Redesigning a minibinder against a winged helix-turn-helix regulator

The target is a winged helix-turn-helix transcriptional regulator from Arenibacter, or possibly one domain of it.

Target sequence: MNLIGTKWKPLILFHLLEGALRSGILQKKIPGISNKMFTQTVRELEKDGLISRKVFPVVPPRVEYRLSNRGKSLENILRSLDTWGSNDCQN

The binder is a helical protein of 92 residues, and it starts as: SEEAAERARLLRAIRRLLEAARRRFGISEEDVEEGVRRARGLSAKYLRALLRALRRFYREIAKSKIGRDLAADLFTWGMGYLIERAERAQRQ

The predicted pose of the binder on its target:
Amino acid sequence: MNLIGTKWKPLILFHLLEGALRSGILQKKIPGISNKMFTQTVRELEKDGLISRKVFPVVPPRVEYRLSNRGKSLENILRSLDTWGSNDCQN
Amino acid sequence: SEEAAERARLLRAIRRLLEAARRRFGISEEDVEEGVRRARGLSAKYLRALLRALRRFYREIAKSKIGRDLAADLFTWGMGYLIERAERAQRQ
């Protein structure tokens, strides 16, 4: 149960390694995530202190996410997950 | 059979790694048992791939300075991700 519900966190963190992303763009980079699950997951990551949310004072409001300094420190760890598909599951 | 013997060896190695993560990072015994349970559904091919990925992930967390509580969370999140990737790859 807990293992299934947490798979979205490393994916969100991984995509933010390249820099801040608008909320909609970040969500599109994660195929299969629902609006509800995306919102819940970013709130949890924010509570964990790993990302921050910025609302720009424009009309309509623009929301961006970025890694916090603590989140940035995870780069090598997060990138180690990325090599799985190409190197570990060769047919 | 050779497949069954190899699977048993790989499952023992995976269990040992998850127990090391329990001791070092503080992941729960429940997560160790759930990880082993799900891994039992994999062929030897995908168990080898999973073990390699878990070892690499363990090493990256172990050499980091991120603190024990974050290490436990991160290992749990990454373990779930890697197991799901292996399960999905096997189904294809």

The target's site spans an N-terminal loop (M1 to G5), the helix after it (T6, K7, K9, P10, L11), D48 and L50, and a C-terminal helical stretch bearing R70, L74, I77, L81, W84 and D88. The binder meets it mainly with helices 3 and 4. All structures and binding effects here are computed, not measured in a laboratory. Each variant is built on the current lead, the best design so far, and compared with it.

We begin with L70E in helix 4, where the leucine rests against the target's L50 and R70. The computed effect is negative for binding. The glutamate forms a salt bridge with the target's R70, but leaves L50, and the binder shifts position. The charge pair probably cannot repay the lost hydrophobic packing.

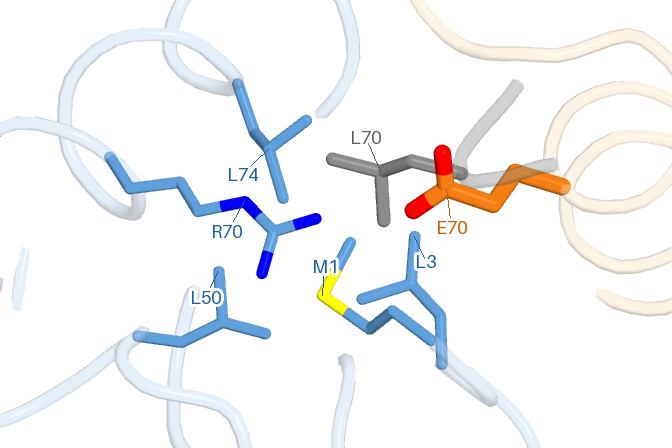
L70E near the target's L50, R70 and L74, with the old side chain gray, the new one orange and target residues blue. In every panel, a dashed line is a polar contact in that particular model; the text follows the consensus of the predictions, so the two can differ.

I66M changes a loop isoleucine that sits on the target's L74. Once it is introduced, the predicted interaction weakens. Methionine only grazes the target's L74 and I77, suggesting that a compact, branched side chain fits better than a long, flexible one.

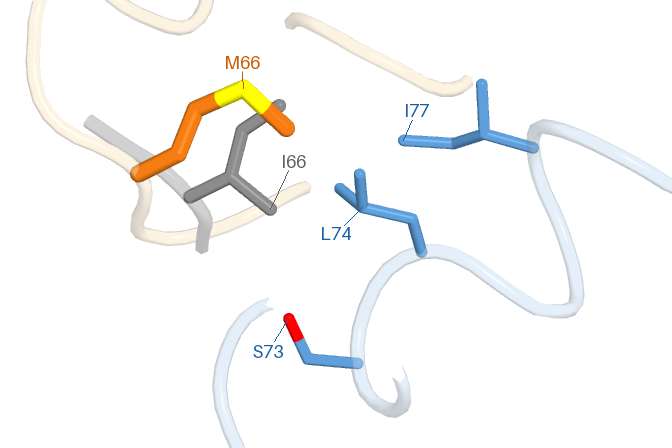
I66M beside the target's S73, L74 and I77.

F57Y adds a hydroxyl to a helix 3 ring lying against the target's I77 and L81. With it, the binder is expected to bind more tightly, and this becomes the current lead. Tyrosine keeps both contacts, while the binder's E60 reaches target S80 and its Y81 reaches target P10. Better seating may be the reason, since no new hydrogen bond appears.

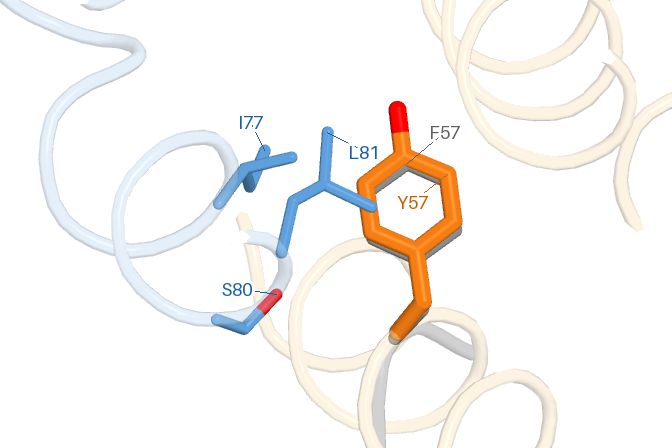
F57Y with the target's I77, S80 and L81.

R52T+Y57R replaces that tyrosine along with a helix 3 arginine that skims the target's N87, D88 and N91. What the pair does to predicted binding is weaken it sharply. T52 makes no lasting contact, R57 touches target L81 and hydrogen-bonds to the backbone of I77, and the binder shifts. Exchanging a ring for a charge on a hydrophobic patch is the likely cost, though the substitutions are not separated.

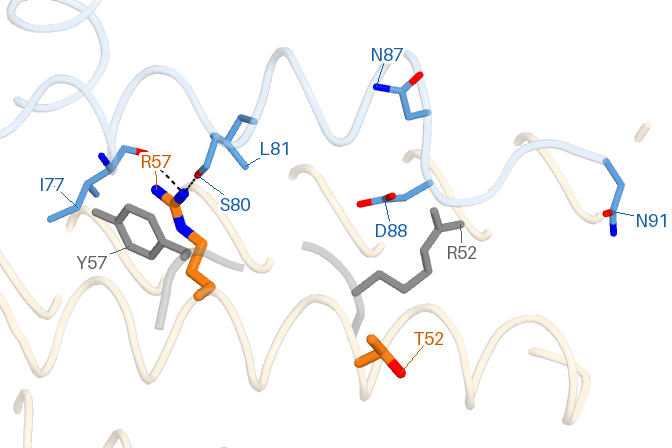
R52T+Y57R with the target's I77, L81, N87, D88 and N91.

W77G removes a helix 4 tryptophan spread across the target's T6, K9, P10, D48 and L50. In this variant, the binder's modelled hold is stronger, and the substitution is kept. Glycine makes little contact, but the binder's D73 now forms a salt bridge with target K9, despite also nearing D48. The tryptophan may have been crowding the site: touching many residues need not mean fitting well.

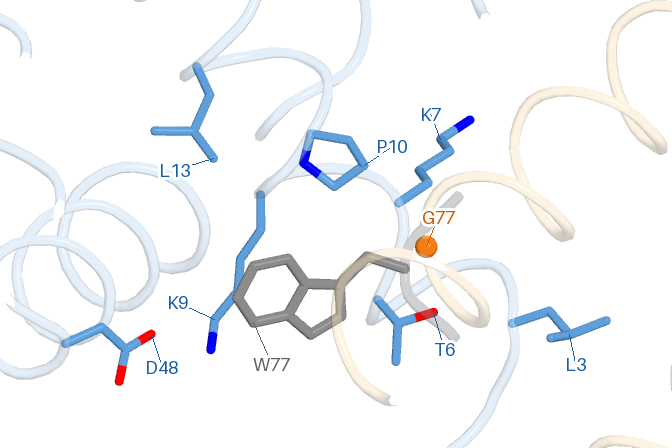
W77G facing the target's T6, K9, P10 and D48.

D31L+L74E alters a helix 2 aspartate that brushes the target's M1 and L3, and a helix 4 leucine that meets the target's L74 and I77. The predicted interaction is greatly weakened. The binder's L31 settles on target L3, while its E74 keeps target L74 but loses I77. A carboxylate among hydrophobic side chains is the more plausible cause, although neither change is tested alone.

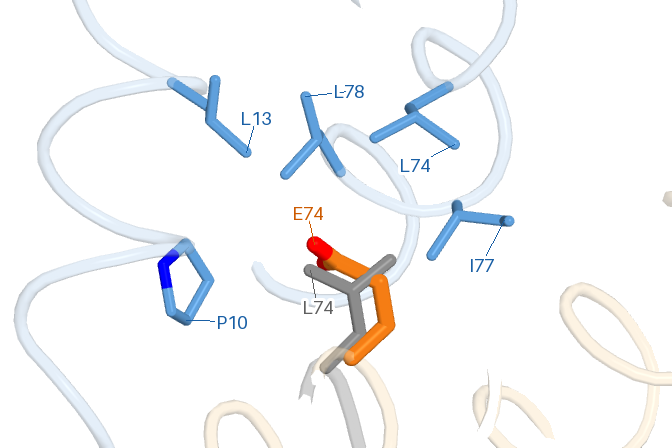
L74E among the target's P10, L13, L74 and I77.

K45S shortens a helix 3 lysine that leans on the target's N91. The computed result is flat for binding, so the current lead stays. Serine scarcely reaches target D88, and the lost contact at the end of the target chain seems to matter little.

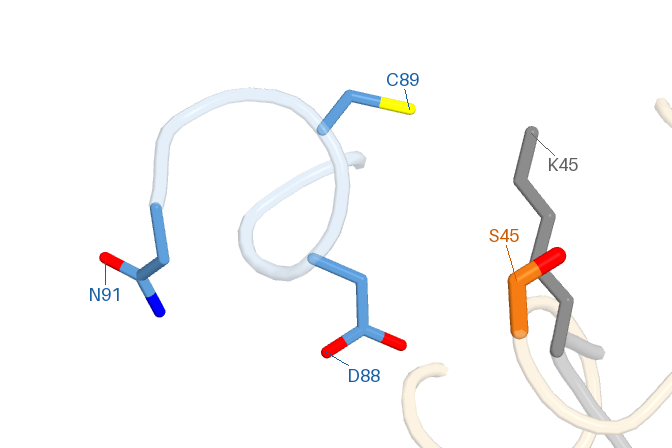
K45S near the target's D88, C89 and N91.

L70Y returns to the leucine resting on the target's L50. With tyrosine in place, the modelled interaction weakens. The ring lies against target D48 instead. Both tyrosine and glutamate give up L50, which suggests that this contact is what makes leucine useful.

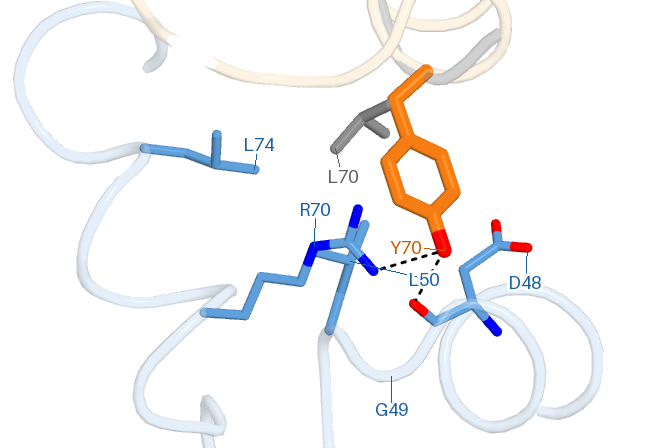
L70Y with the target's D48, L50 and R70.

L18I changes a helix 1 residue with no regular target contact. The binder is expected to bind about as tightly, and the substitution is not kept. Isoleucine also stays clear of the target, so little effect is unsurprising.

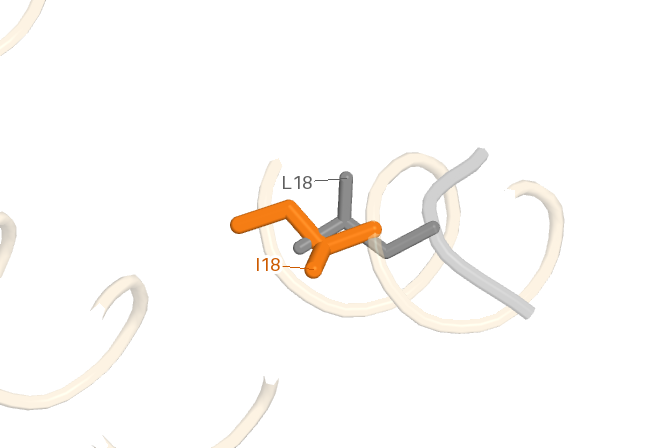
L18I, with no target residue close enough to be drawn.

Y81L replaces a helix 4 tyrosine that touches the target's L11 and L81. This leaves predicted binding essentially as is, and tyrosine stays. Leucine contacts the target's K7, P10 and L11, apparently trading one set of packing partners for a comparable one.

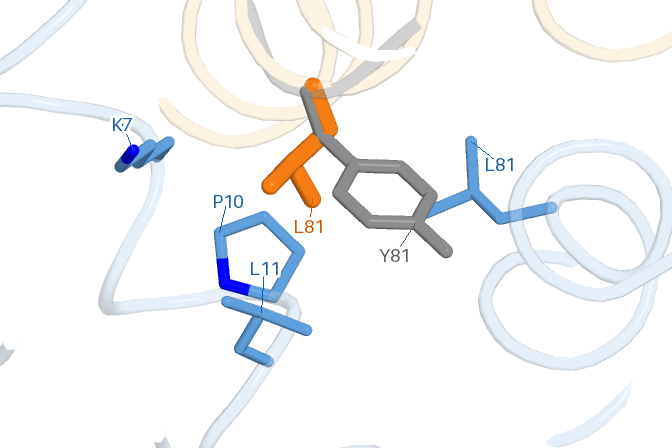
Y81L with the target's K7, P10, L11 and L81.

L70E+L74I changes two helix 4 leucines, the first on target L50 and the second on target L74 and I77. The binder's computed hold is weaker. E70 again pairs with the target's R70, while I74 only brushes the target's P10, L13 and I77. L70E was already costly alone, so isoleucine's share is uncertain.

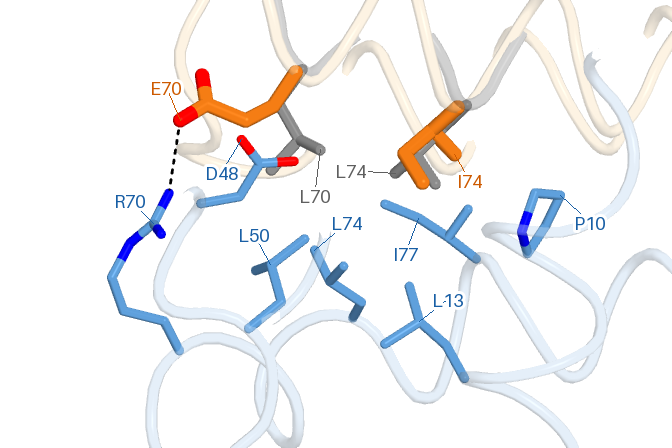
L70E+L74I with the target's L50, R70, L74 and I77.

M79I+G80E alters helix 4 neighbors: the methionine rests on target L3, and the glycine hardly reaches it. The modelled interaction is strengthened, and this becomes the current lead. I79 keeps the L3 contact. E80 lies along the target's L3, I4, G5 and K7, hydrogen-bonding to the backbone of G5, T6 and K7 and to the T6 side chain. Backbone NH groups at the start of a helix lack their usual partners, so the carboxylate probably caps them.

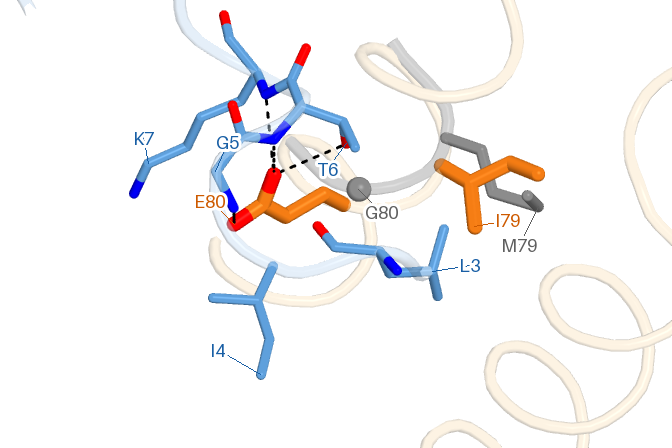
M79I+G80E along the target's L3 to K7.

E80G removes that glutamate, with its bonds to the target's G5, T6 and K7, while retaining I79. The computed effect is negative for binding. Glycine merely skims target L3 and K7, and the binder's E84 stops packing against K7. This isolates a contribution from E80, which stays; the value of I79 alone remains unknown.

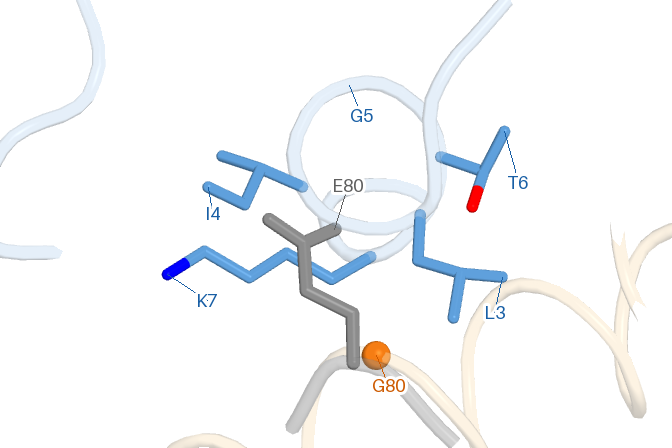
E80G beside the target's L3, G5, T6 and K7.

E60I+R85Q changes a helix 3 glutamate on the target's N76 and I77, and a helix 4 arginine on its W84. Once both are introduced, the predicted interaction weakens greatly. I60 keeps only target I77, and Q85 still meets W84. Farther off, the binder's D31 and I79 lose target L3, and its T76 loses a backbone hydrogen bond to T6. The disturbance seems to spread, but cannot be assigned to either substitution.

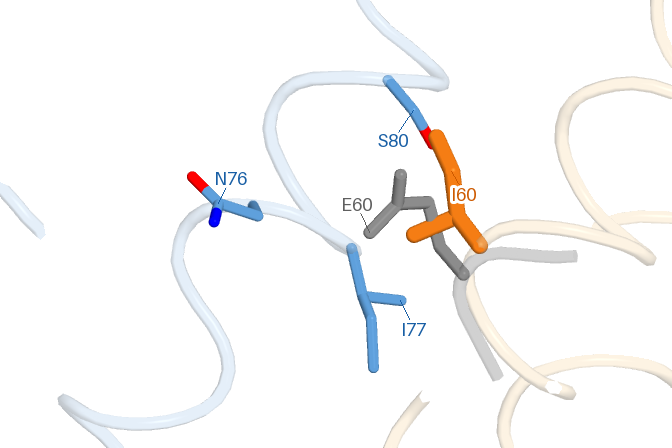
E60I with the target's N76, I77 and S80.

G78L adds a side chain where helix 4 just skirts the target's P10 and L81. The binder is expected to bind far less tightly. Leucine packs against both and the binder's Y57 gains hydrogen bonds, but its E60, L70 and L82 lose target N76, L74 and L81, respectively. The added bulk probably wedges the surfaces apart.

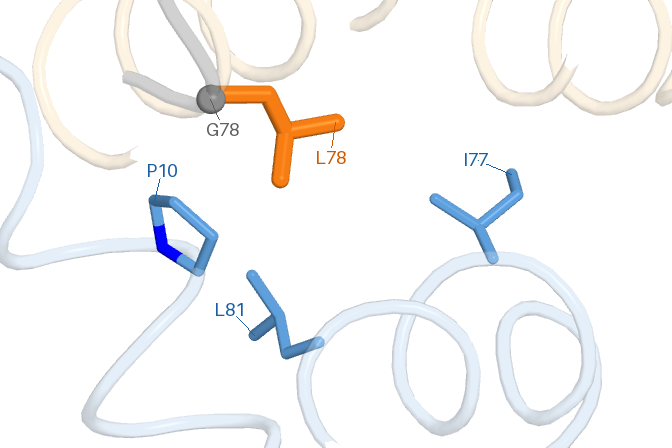
G78L facing the target's P10, I77 and L81.

A49R enlarges a helix 3 alanine that touches the target's W84 and D88. It leaves predicted binding about where it was and is not kept. Arginine contacts target W84 and C89 and forms a salt bridge with D88, a pairing that may be too exposed to water to add much.

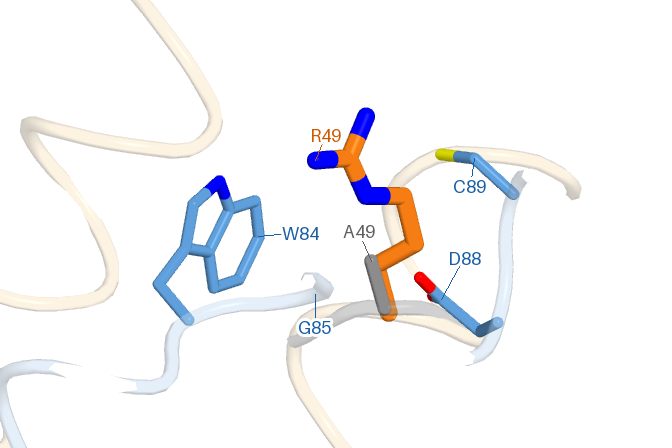
A49R with the target's W84, D88 and C89.

R52N+R85T replaces two arginines, the first grazing target D88 and N91 and the second resting on W84. The binder's modelled hold is roughly unchanged, and the current lead stands. N52 has no persistent contact, while T85 still touches target W84. Neither arginine looks essential, which hints that E60I drove the loss in E60I+R85Q.

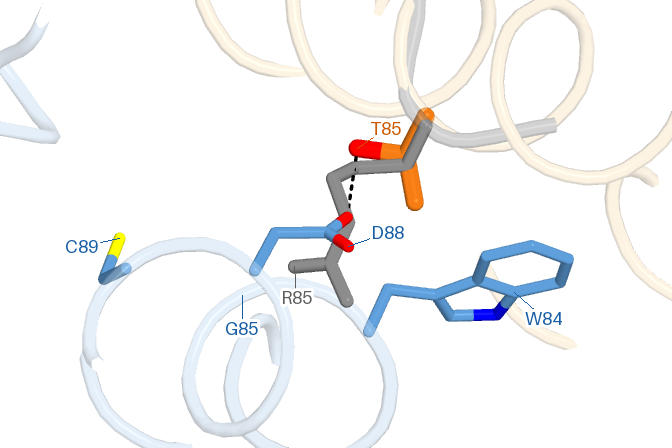
R85T beside the target's W84, G85 and D88.

D31V+K45R changes the aspartate now lying on target L3 and the lysine on target N91. The predicted interaction is preserved, and the pair is not adopted. V31 keeps L3, and R45 only brushes the target's Q90 and N91. This tolerance for a hydrophobic residue at position 31 adds to the suspicion that L74E was the problem in D31L+L74E.

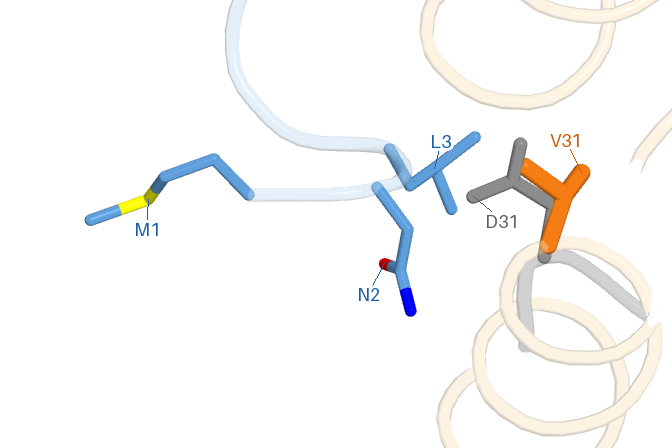
D31V near the target's M1, N2 and L3.

R52K+Y81M replaces the arginine skimming target D88 and N91 and the tyrosine on target L11 and L81. The computed effect is negative for binding. K52 grazes target D88, M81 meets the target's K7, P10, L11 and L81, and the binder's E80 loses its packing on G5. Both positions tolerated other changes, and the contacts do not clearly explain this result.

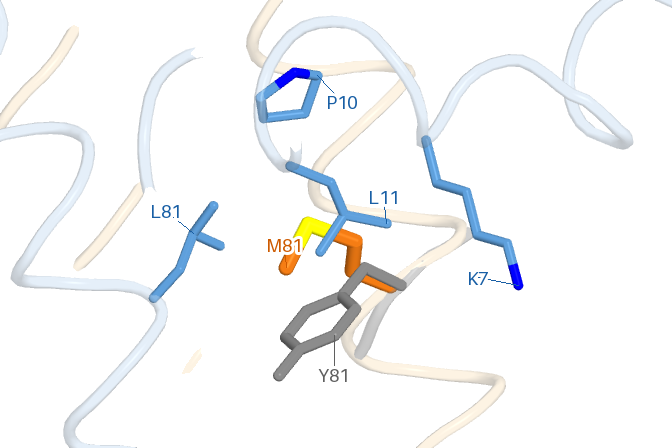
Y81M with the target's K7, P10, L11 and L81.

The best design overall carries F57Y+W77G+M79I+G80E. It is predicted to bind far better than the starting design, with a confidently modelled interface.

Final sequence: SEEAAERARLLRAIRRLLEAARRRFGISEEDVEEGVRRARGLSAKYLRALLRALRRYYREIAKSKIGRDLAADLFTGGIEYLIERAERAQRQ

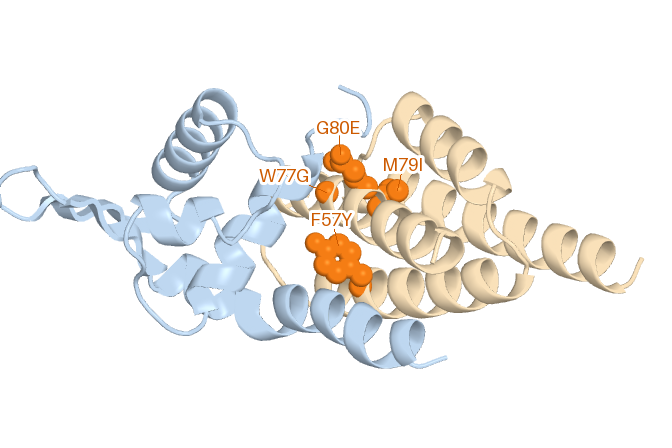
The final complex, with the target pale blue, the binder pale orange and side chains that differ from the start as orange spheres.

The predictions favor a binder that covers the target's hydrophobic surface with closely fitted side chains: tyrosine at binder position 57 on target I77 and L81, isoleucine at 66 on target L74, and leucines at 70 and 74 against target L50, L74 and P10. They favor glycine at binder positions 77 and 78, where helix 4 passes close to target P10, and glutamate at 80 to hydrogen-bond with the start of the target's first helix. The binder's E60 is probably worth keeping, while its positions 31, 45, 49, 52 and 85 appear more forgiving. The changes to avoid, by these predictions, are bulk at 77 or 78, a salt bridge bought with the packing at 70 and, less certainly, charge at 57 or 74.